A protein surface that mixes oily side chains with acidic ones poses a chemical problem: a binder must cover the nonpolar parts without cutting charges off from water and leaving them unpaired. Immunity protein 22, from the Terrabacteria group, presents such a surface, and the binder here is a nanobody. Every structure and every effect on binding below is computed, judged from how a structure prediction model rates the interface, and none is measured.

The target sequence, possibly a single domain of the protein, is: MSGTEHLQKHQIHVWVGTYTGDDDTWSHYFDQDEYGADCGFCTDTGMEWFDYDFFAEYNAGEVLKVEDVLLEVPFSEQFEDELFAACLQYGVKRATHCVSLMDFDGSAKPGQAYNQLVYVGAFKAMA

The starting nanobody is: EVQLVESGGGLVQAGDSLRLSCTASGRISSSAIMAWFRQAPGKEREFVSVIDRNRGKTDYADSVRGRFSISADSAKNTVYLQMNSLKPEDTAVYYCAVVNWSMFFMRGPREVYKHWGQGTQVTVSS

Structure prediction before any mutation:
Amino acid sequence: MSGTEHLQKHQIHVWVGTYTGDDDTWSHYFDQDEYGADCGFCTDTGMEWFDYDFFAEYNAGEVLKVEDVLLEVPFSEQFEDELFAACLQYGVKRATHCVSLMDFDGSAKPGQAYNQLVYVGAFKAMA
Amino acid sequence: EVQLVESGGGLVQAGDSLRLSCTASGRISSSAIMAWFRQAPGKEREFVSVIDRNRGKTDYADSVRGRFSISADSAKNTVYLQMNSLKPEDTAVYYCAVVNWSMFFMRGPREVYKHWGQGTQVTVSS
């Protein structure tokens, strides 16, 4: 994405929660280069492929109030109230990790955990 | 909390070199992407260079390609910008920025970067 003159409507999908595994297990879950559609994320969401250029992840290294983790979601300033409300709705008040994917084409149920992170929904952003 | 501290700016003459440093502290992901932006008076902040420390990949704005070099010391959470063959057009405040992510594109727009330093002034006289 480049230049503010060409901003487009997108949806940012967010998973957030407290992850207890190590970095290798975390990386394995998203590793399409080695596992393709058999990676954990693809298997769990039904995606055959997702574009890493639209994917972001954050590990705080400790348990934080969820709003401090949510700050790292790309474009979150455009939807922070909605995102925070969704987290509260699904009982996510503290977290260590979040993942976001722009224009997610898979299947995820709000409130359900994926790799220990709760899917909290999709949020509109101009990107 | 993430804190970024830039240093190394100054007043130099056209053709000179400068080396900027940016040290990150606080809650920085080991996979964080670090970048330099700059802002000249009356202009919007523009991309200069980026490094993905995890993959060792770099990118540059066309206006600085071949003259500027970005590098990192991962052990110190520090990124450097070596600026050679400086031109008056390079005069700007240079900002370090961080995305605490790893796979989200190499060159993102300014709006993706959540953490910014205070900036260091570079002035190139003709």

Residues are numbered sequentially along each chain, without an antibody numbering scheme. Substitutions are always in the nanobody, and each mutant is built on and compared with the running best.

What does Val112→Leu do in CDR3, given a starting design too uncertainly placed to assign any contacts? Computed binding goes up, and the mutant becomes the running best. Leu112 rests against the target's Pro74 and Phe75. Its longer side chain probably reaches this nonpolar patch more easily than valine does.

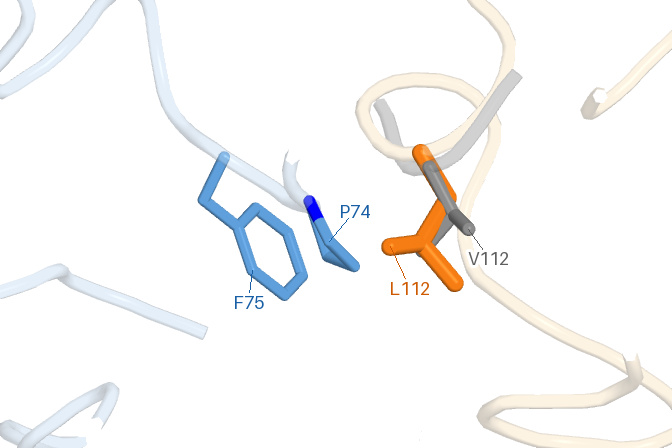
Val112→Leu beside target Pro74 and Phe75, with the old side chain in gray, the new one in orange and target residues in blue. In every panel, a dashed line is a polar contact in that particular model; the discussion ignores those that don't recur across predictions.

In CDR3, Asn100 touches target Tyr58 and hydrogen-bonds to Glu72, while Ser102 pairs its backbone with target Glu57. How does Asn100→His/Ser102→Arg fare? It is predicted to destabilize the complex severely and is dropped. The model no longer places the nanobody reliably. Larger side chains may disrupt these closely fitted hydrogen bonds, though either substitution could be responsible.

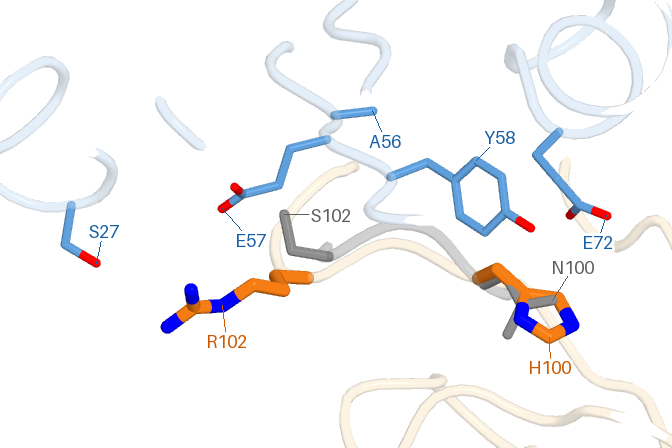
Asn100→His/Ser102→Arg near target Glu57, Tyr58 and Glu72.

Arg110, also in CDR3, has no lasting contact with the target. What follows from Arg110→Gly? The mutant is expected to be a weaker binder and is set aside. Its position on the target becomes uncertain, which no lost contact explains. Glycine may loosen the loop, or the positive charge may have helped near an acidic protein.

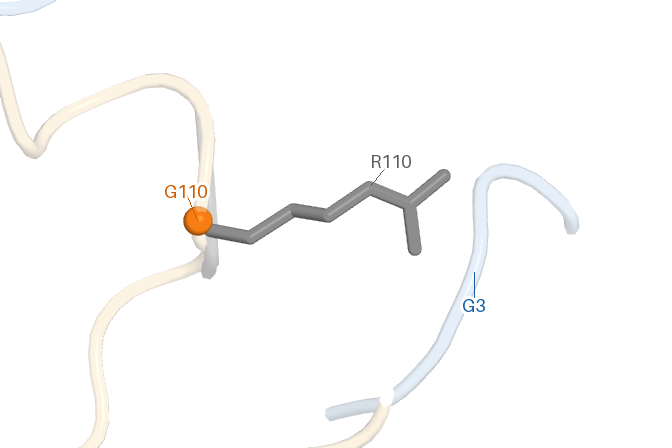
Arg110→Gly, overlaid on the earlier design's pose, with target Gly3.

What about Phe104→Leu/Leu112→Phe, where CDR3's Phe104 lies against target Phe54, Phe55, Ala56, Pro74, Phe75 and Met102, and Leu112 against Pro74 and Phe75? Computed binding goes down, so the running best stands. No dependable binding mode emerges. Both positions stay hydrophobic, suggesting that shape matters too, but their effects cannot be separated.

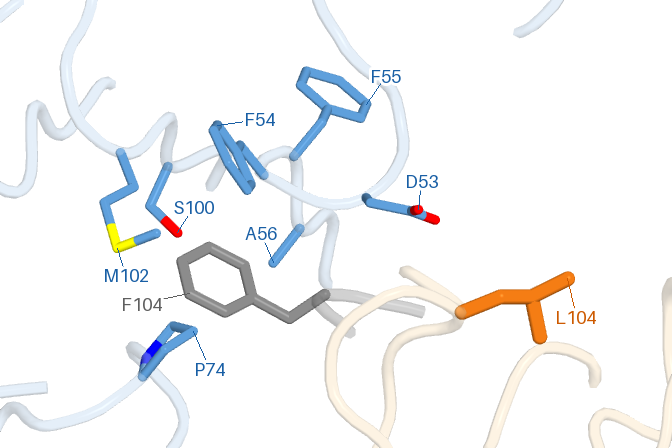
Phe104→Leu, overlaid on the earlier pose, among target Phe54, Phe55, Ala56, Pro74 and Met102.

CDR3's Trp101 covers target Ala56, Glu57, Glu72 and Pro74 and hydrogen-bonds to the Glu72 backbone, while Met103 grazes target Tyr52 and Phe55. What is the effect of Trp101→Ala/Met103→Phe? The pair is predicted to stabilize the complex and is carried forward. Ala101 only brushes target Ala56, Glu57 and Glu72, and Phe103 lightly meets Asp53, Phe54 and Phe55. Elsewhere, the nanobody's Lys114 gains a hydrogen bond to the backbone of target Leu71. The gain may therefore come from the loop settling differently.

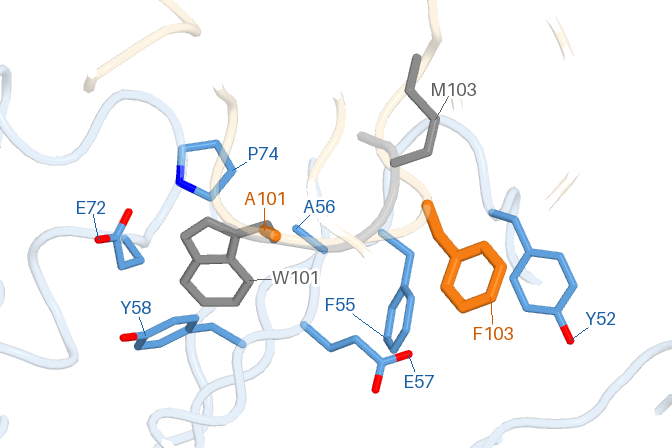
Trp101→Ala/Met103→Phe with target Tyr52, Phe55, Ala56, Glu57, Glu72 and Pro74.

Alongside those light contacts of Ala101, CDR3's Lys114 hydrogen-bonds to target Ser76 and the backbones of Leu71 and Val73, and forms a salt bridge with Glu77. Where does Ala101→Trp/Lys114→Leu lead? Computed binding falls sharply, and the mutant is discarded. It cannot be docked with confidence. Leucine can make none of lysine's polar bonds, a likely cause, although the returning tryptophan may contribute.

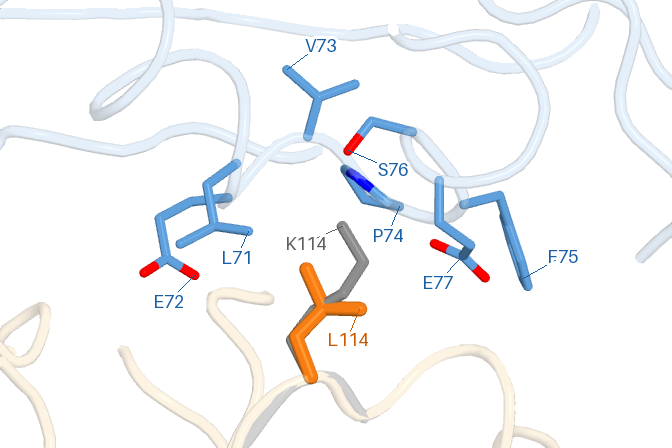
Lys114→Leu, overlaid on the earlier pose, beside target Leu71, Val73, Ser76 and Glu77.

How does the complex respond to Phe105→Tyr/Leu112→Lys, when CDR3's Phe105 skims target Asp53 and Phe54 and Leu112 sits on Pro74 and Phe75? This mutant is expected to bind more weakly and is not kept. Its placement is unresolved. A charged lysine plausibly suits the nonpolar patch poorly, but the added hydroxyl at 105 cannot be cleared of blame.

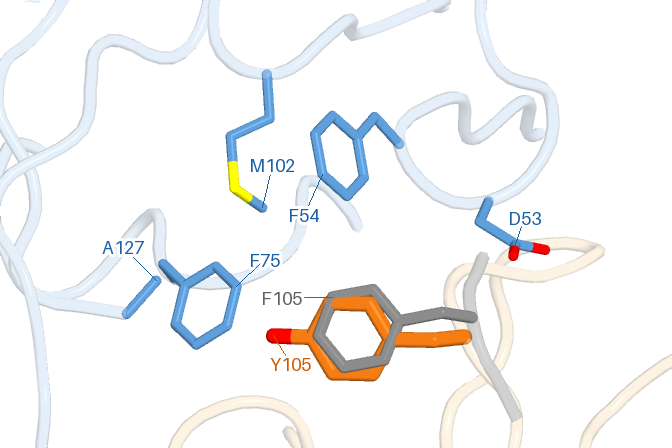
Phe105→Tyr near target Asp53, Phe54, Phe75 and Met102.

Phe105 still skims target Asp53 and Phe54, and Glu111 in the same loop just reaches target Glu77. What comes of Phe105→Gly/Glu111→Gly? The prediction is a destabilized complex, leaving the running best unchanged. Again the model settles on no clear arrangement. Little direct contact is at stake, so two glycines may simply make CDR3 too flexible.

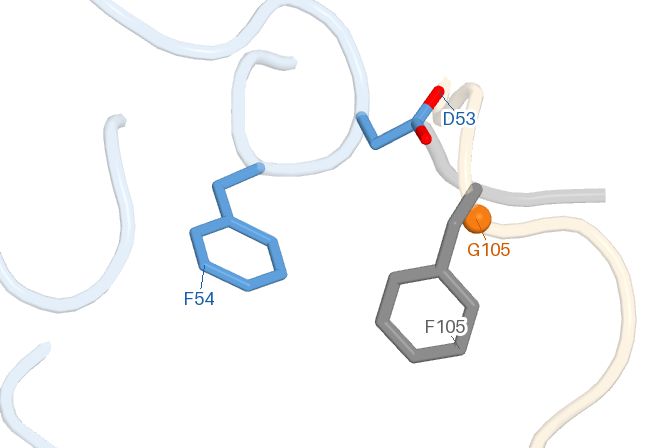
Phe105→Gly beside target Asp53 and Phe54.

With Phe105 making those same light contacts and its neighbor Met106 making no consistent ones, what does Phe105→Ala/Met106→Phe bring? Computed binding rises, giving a new running best. Ala105 leans on target Phe54 and forms a backbone-to-backbone hydrogen bond with Asp53, while Phe106 nestles among target His10, Phe54, Phe75, Met102 and Ala127. The nanobody's Phe104 gives up Phe54 and Met102, and its Arg55 gains contact with target Tyr52. The loop seems to rearrange so that a different ring covers the hydrophobic surface, though neither substitution can take the credit alone.

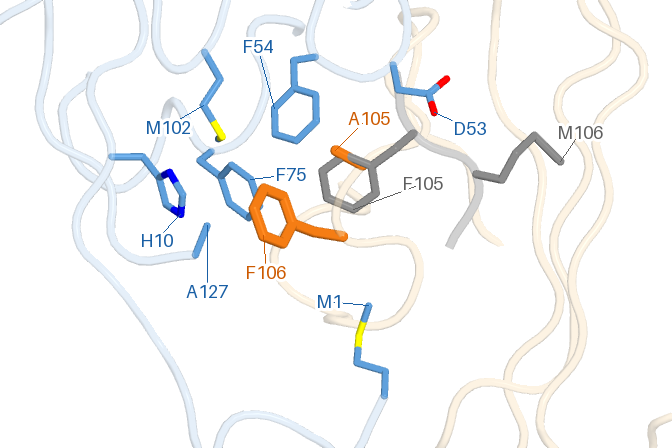
Phe105→Ala/Met106→Phe with target His10, Asp53, Phe54, Phe75, Met102 and Ala127.

Ser29 in CDR1 lies against target Tyr58, and Gly108 in CDR3 grazes target Met1. Which way does Ser29→His/Gly108→Val move the prediction? A much weaker binder is expected, and the mutant is abandoned. No trustworthy pose remains. Histidine may crowd Tyr58, or valine may forbid a backbone bend that glycine allows.

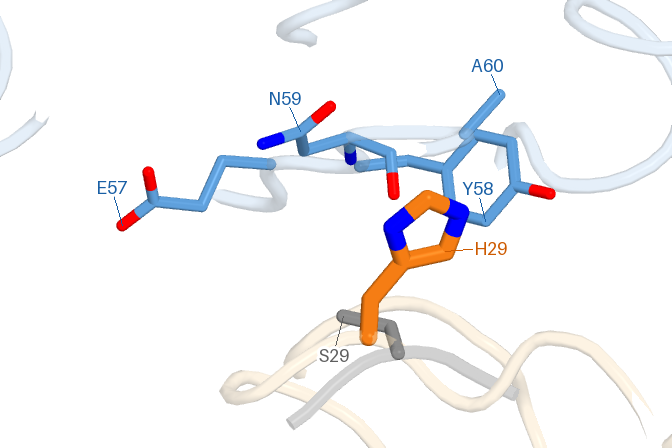
Ser29→His, overlaid on the earlier pose, near target Glu57, Tyr58, Asn59 and Ala60.

What happens with Val99→Ala/Pro109→Tyr in CDR3, where Val99 has no regular target contact and Pro109 only brushes target Phe75? The pair is predicted to stabilize the complex greatly, and it joins the running best. Ala99 still makes no steady contact, and Tyr109 merely grazes target Ala127. Elsewhere, the nanobody's Ser31, Ala101 and Phe103 gain contacts with target Glu57, Pro74 and Ile12, respectively, while its Arg55 loses a salt bridge to Asp53. The new side chains' own contacts do not explain the gain, which may reflect a better seated loop.

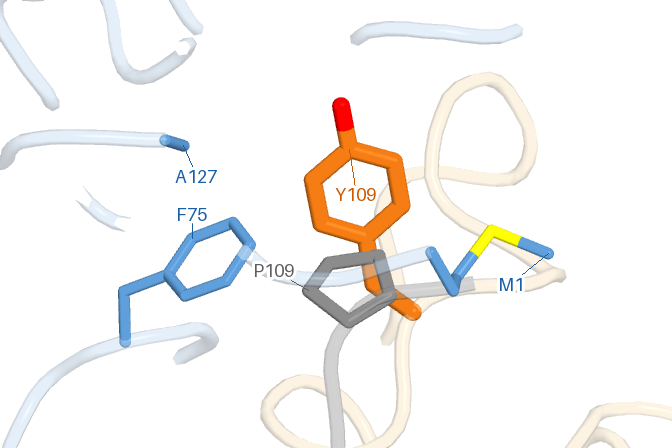
Pro109→Tyr with target Met1, Phe75 and Ala127.

Arg27 in CDR1 touches target Ala60 and forms a salt bridge with Glu62. What does Arg27→Phe change? Computed binding stays about level, and arginine is retained. Phe27 lies along target Asn59, Ala60 and Gly61, while the nanobody's Ser31 loses its packing against Glu57. The ring's contacts may roughly offset the lost ion pair.

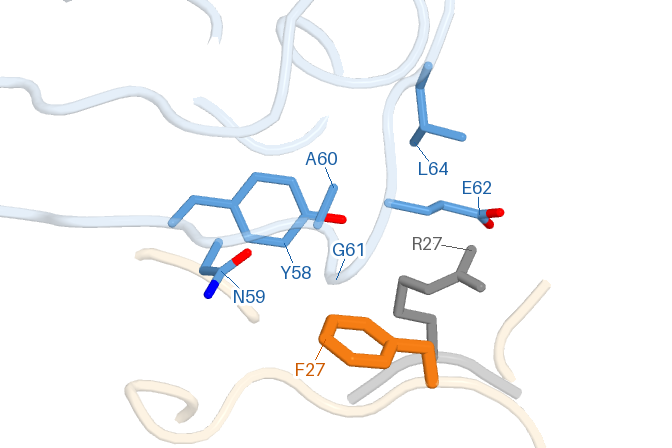
Arg27→Phe beside target Asn59, Ala60, Gly61 and Glu62.

Ala105 now contacts target Asp53 and Phe54, with its backbone bond to Asp53, and Leu112 rests on target Phe75. How does Ala105→Trp/Leu112→Tyr compare? It is expected to be a weaker binder and goes no further. Trp105 keeps alanine's contacts, and Tyr112 touches both Pro74 and Phe75 of the target. The contacts do not account for the decline, although the extra bulk might strain the loop.

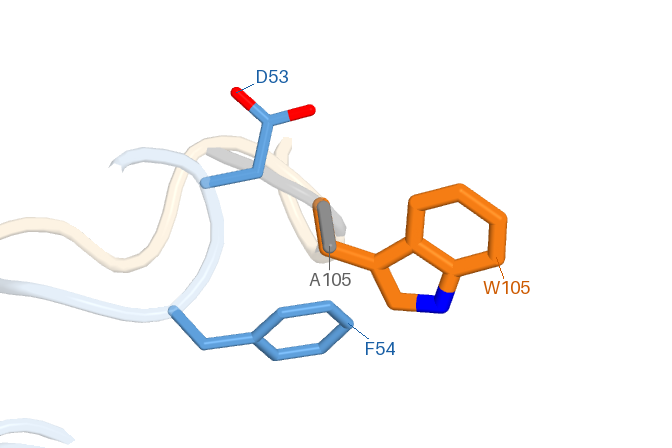
Ala105→Trp next to target Asp53 and Phe54.

What results from Ala101→Asp/Leu112→Lys, with Ala101 resting on target Pro74 and Leu112 on Phe75? Computed binding drops steeply, and the mutant is rejected. Asp101 still touches Pro74, but Lys112 loses hold of the target and the pose shifts. The nanobody's Ser29 and Asn100 pull away from target Tyr58, and Asn100 loses its packing against Glu72, even as Phe104 picks up target Phe54, Met102 and Ala127. Placing charges against a nonpolar patch is the probable cost, however it divides between the two.

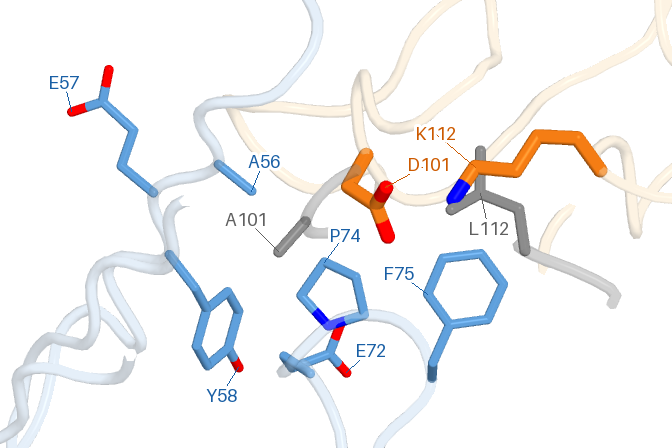
Ala101→Asp/Leu112→Lys with target Tyr58, Glu72, Pro74 and Phe75.

Lys114 retains its bonds to target Leu71, Val73, Ser76 and Glu77. What is predicted for Lys114→Asp? The complex is predicted to be destabilized, so lysine stays. Asp114 puts a negative charge close to target Glu72, the nanobody's His115 loses its hydrogen bond to that glutamate, and Ala101 leaves target Pro74. This single substitution supports the inference that a site lined with carbonyls and carboxylates wants a positive hydrogen-bond donor.

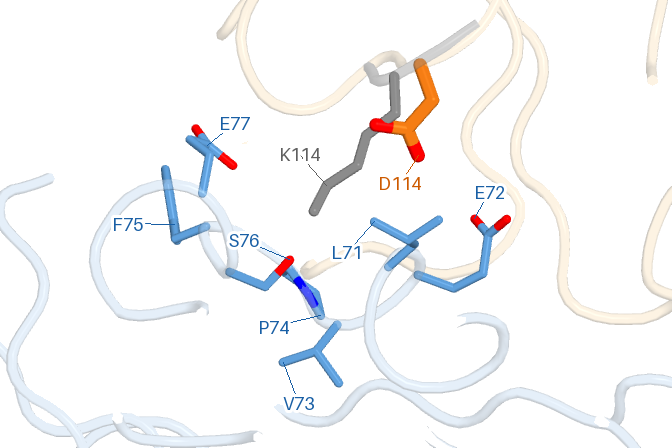
Lys114→Asp near target Leu71, Glu72, Val73, Ser76 and Glu77.

Phe103 by now sits among target Ile12, Phe54, Phe55, Ala56, Pro74, Phe75, Ser100, Leu101 and Met102. How does Phe103→Ile perform? Computed binding hardly moves, and the running best keeps phenylalanine. Ile103 reaches only target Phe54, Pro74 and Met102, and the nanobody's Phe106 loses Phe54. Partial hydrophobic filling apparently suffices here, a reminder that fewer contacts need not mean weaker predicted binding.

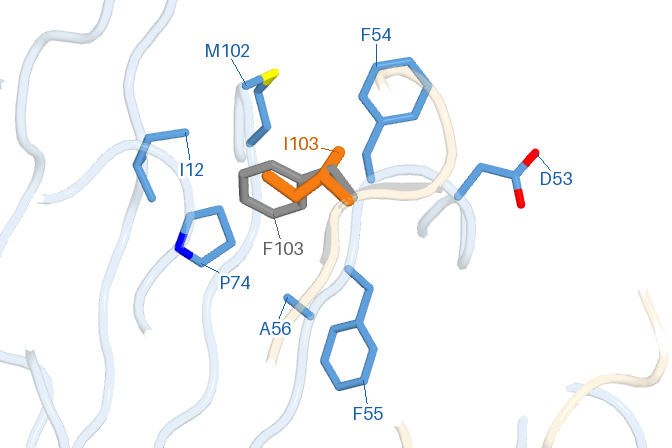
Phe103→Ile among target Ile12, Phe54, Pro74 and Met102.

Arg55 in CDR2 lies against target Tyr52 and hydrogen-bonds to its backbone, while Phe104 now touches target Asp53 and pairs backbones with it. What does Arg55→Tyr/Phe104→Tyr yield? The mutant is expected to bind about as well and is not adopted. Tyr55 makes no persistent contact, whereas Tyr104 preserves both interactions with Asp53. The arginine's contacts seem dispensable, and a backbone bond can survive a change of side chain.

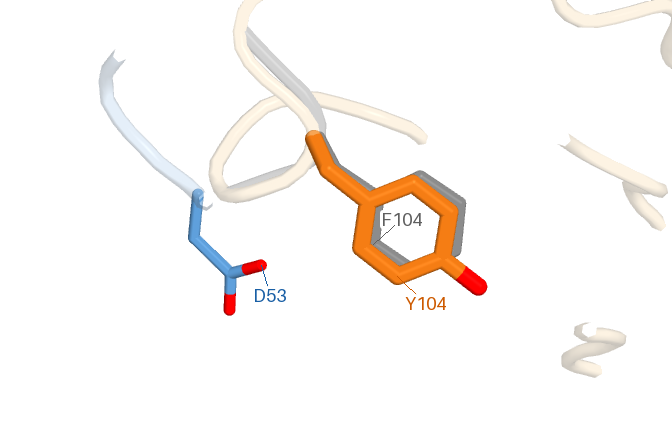
Phe104→Tyr beside target Asp53.

How does Phe103→Tyr/Glu111→Leu turn out, with Phe103 in its hydrophobic pocket and Glu111 grazing target Phe75 and Glu77? Predicted stability is essentially unchanged, as is the running best. Tyr103 keeps most of the ring's contacts and hydrogen-bonds to target Ser100, which may repay the cost of burying a hydroxyl. Leu111 remains as peripheral as the glutamate was.

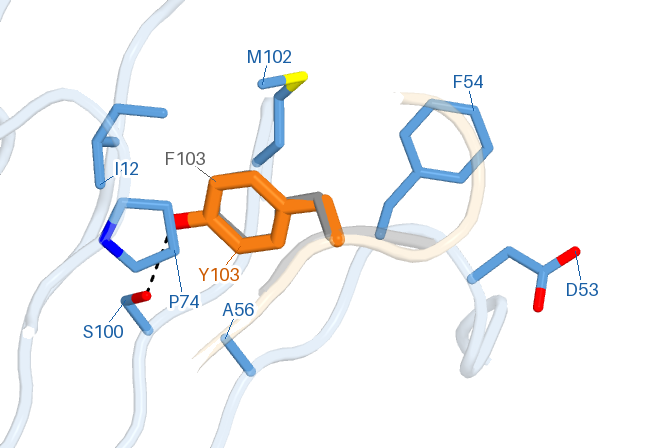
Phe103→Tyr with target Ile12, Phe54, Pro74, Ser100 and Met102.

The best design overall carries Val99→Ala/Trp101→Ala/Met103→Phe/Phe105→Ala/Met106→Phe/Pro109→Tyr/Leu112 in place of Val112, all within CDR3. It is expected to be a far stronger binder than the start, and its interface is modelled with confidence.

Its sequence is: EVQLVESGGGLVQAGDSLRLSCTASGRISSSAIMAWFRQAPGKEREFVSVIDRNRGKTDYADSVRGRFSISADSAKNTVYLQMNSLKPEDTAVYYCAVANASFFAFRGYRELYKHWGQGTQVTVSS

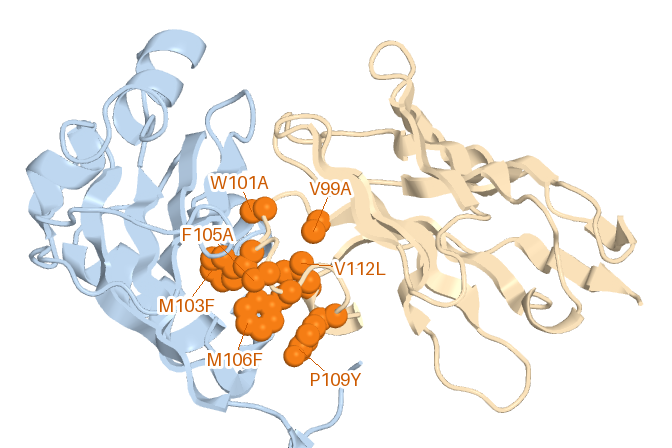
The whole final complex, with the target in pale blue, the nanobody in pale orange and side chains that differ from the start as orange spheres.

The predictions favor a CDR3 that covers the target's hydrophobic surface around Phe54, Pro74, Phe75 and Met102. In the nanobody, that means phenylalanine at 103, where isoleucine or tyrosine does about as well, phenylalanine at 106 and leucine at 112. Alanine suits 101 and 105, and the backbone at 104 and 105 hydrogen-bonds to target Asp53. Ala99 and Tyr109 are favored as a pair despite making little contact.

Around this core, the predictions favor polar partners for the target's acids: Lys114 for Glu77 and the nearby backbone, and Asn100 and His115 for Glu72. The nanobody's Lys57 also pairs with target Asp53, though it is untested, while its Arg27 and Arg55 appear replaceable. The clearest things to avoid are an acid at 114 and glycine at 110. Paired substitutions also warn, less decisively, against charges at 101 and 112, further glycines in CDR3, and added bulk at 29, 100, 102, 105, 108 or 112.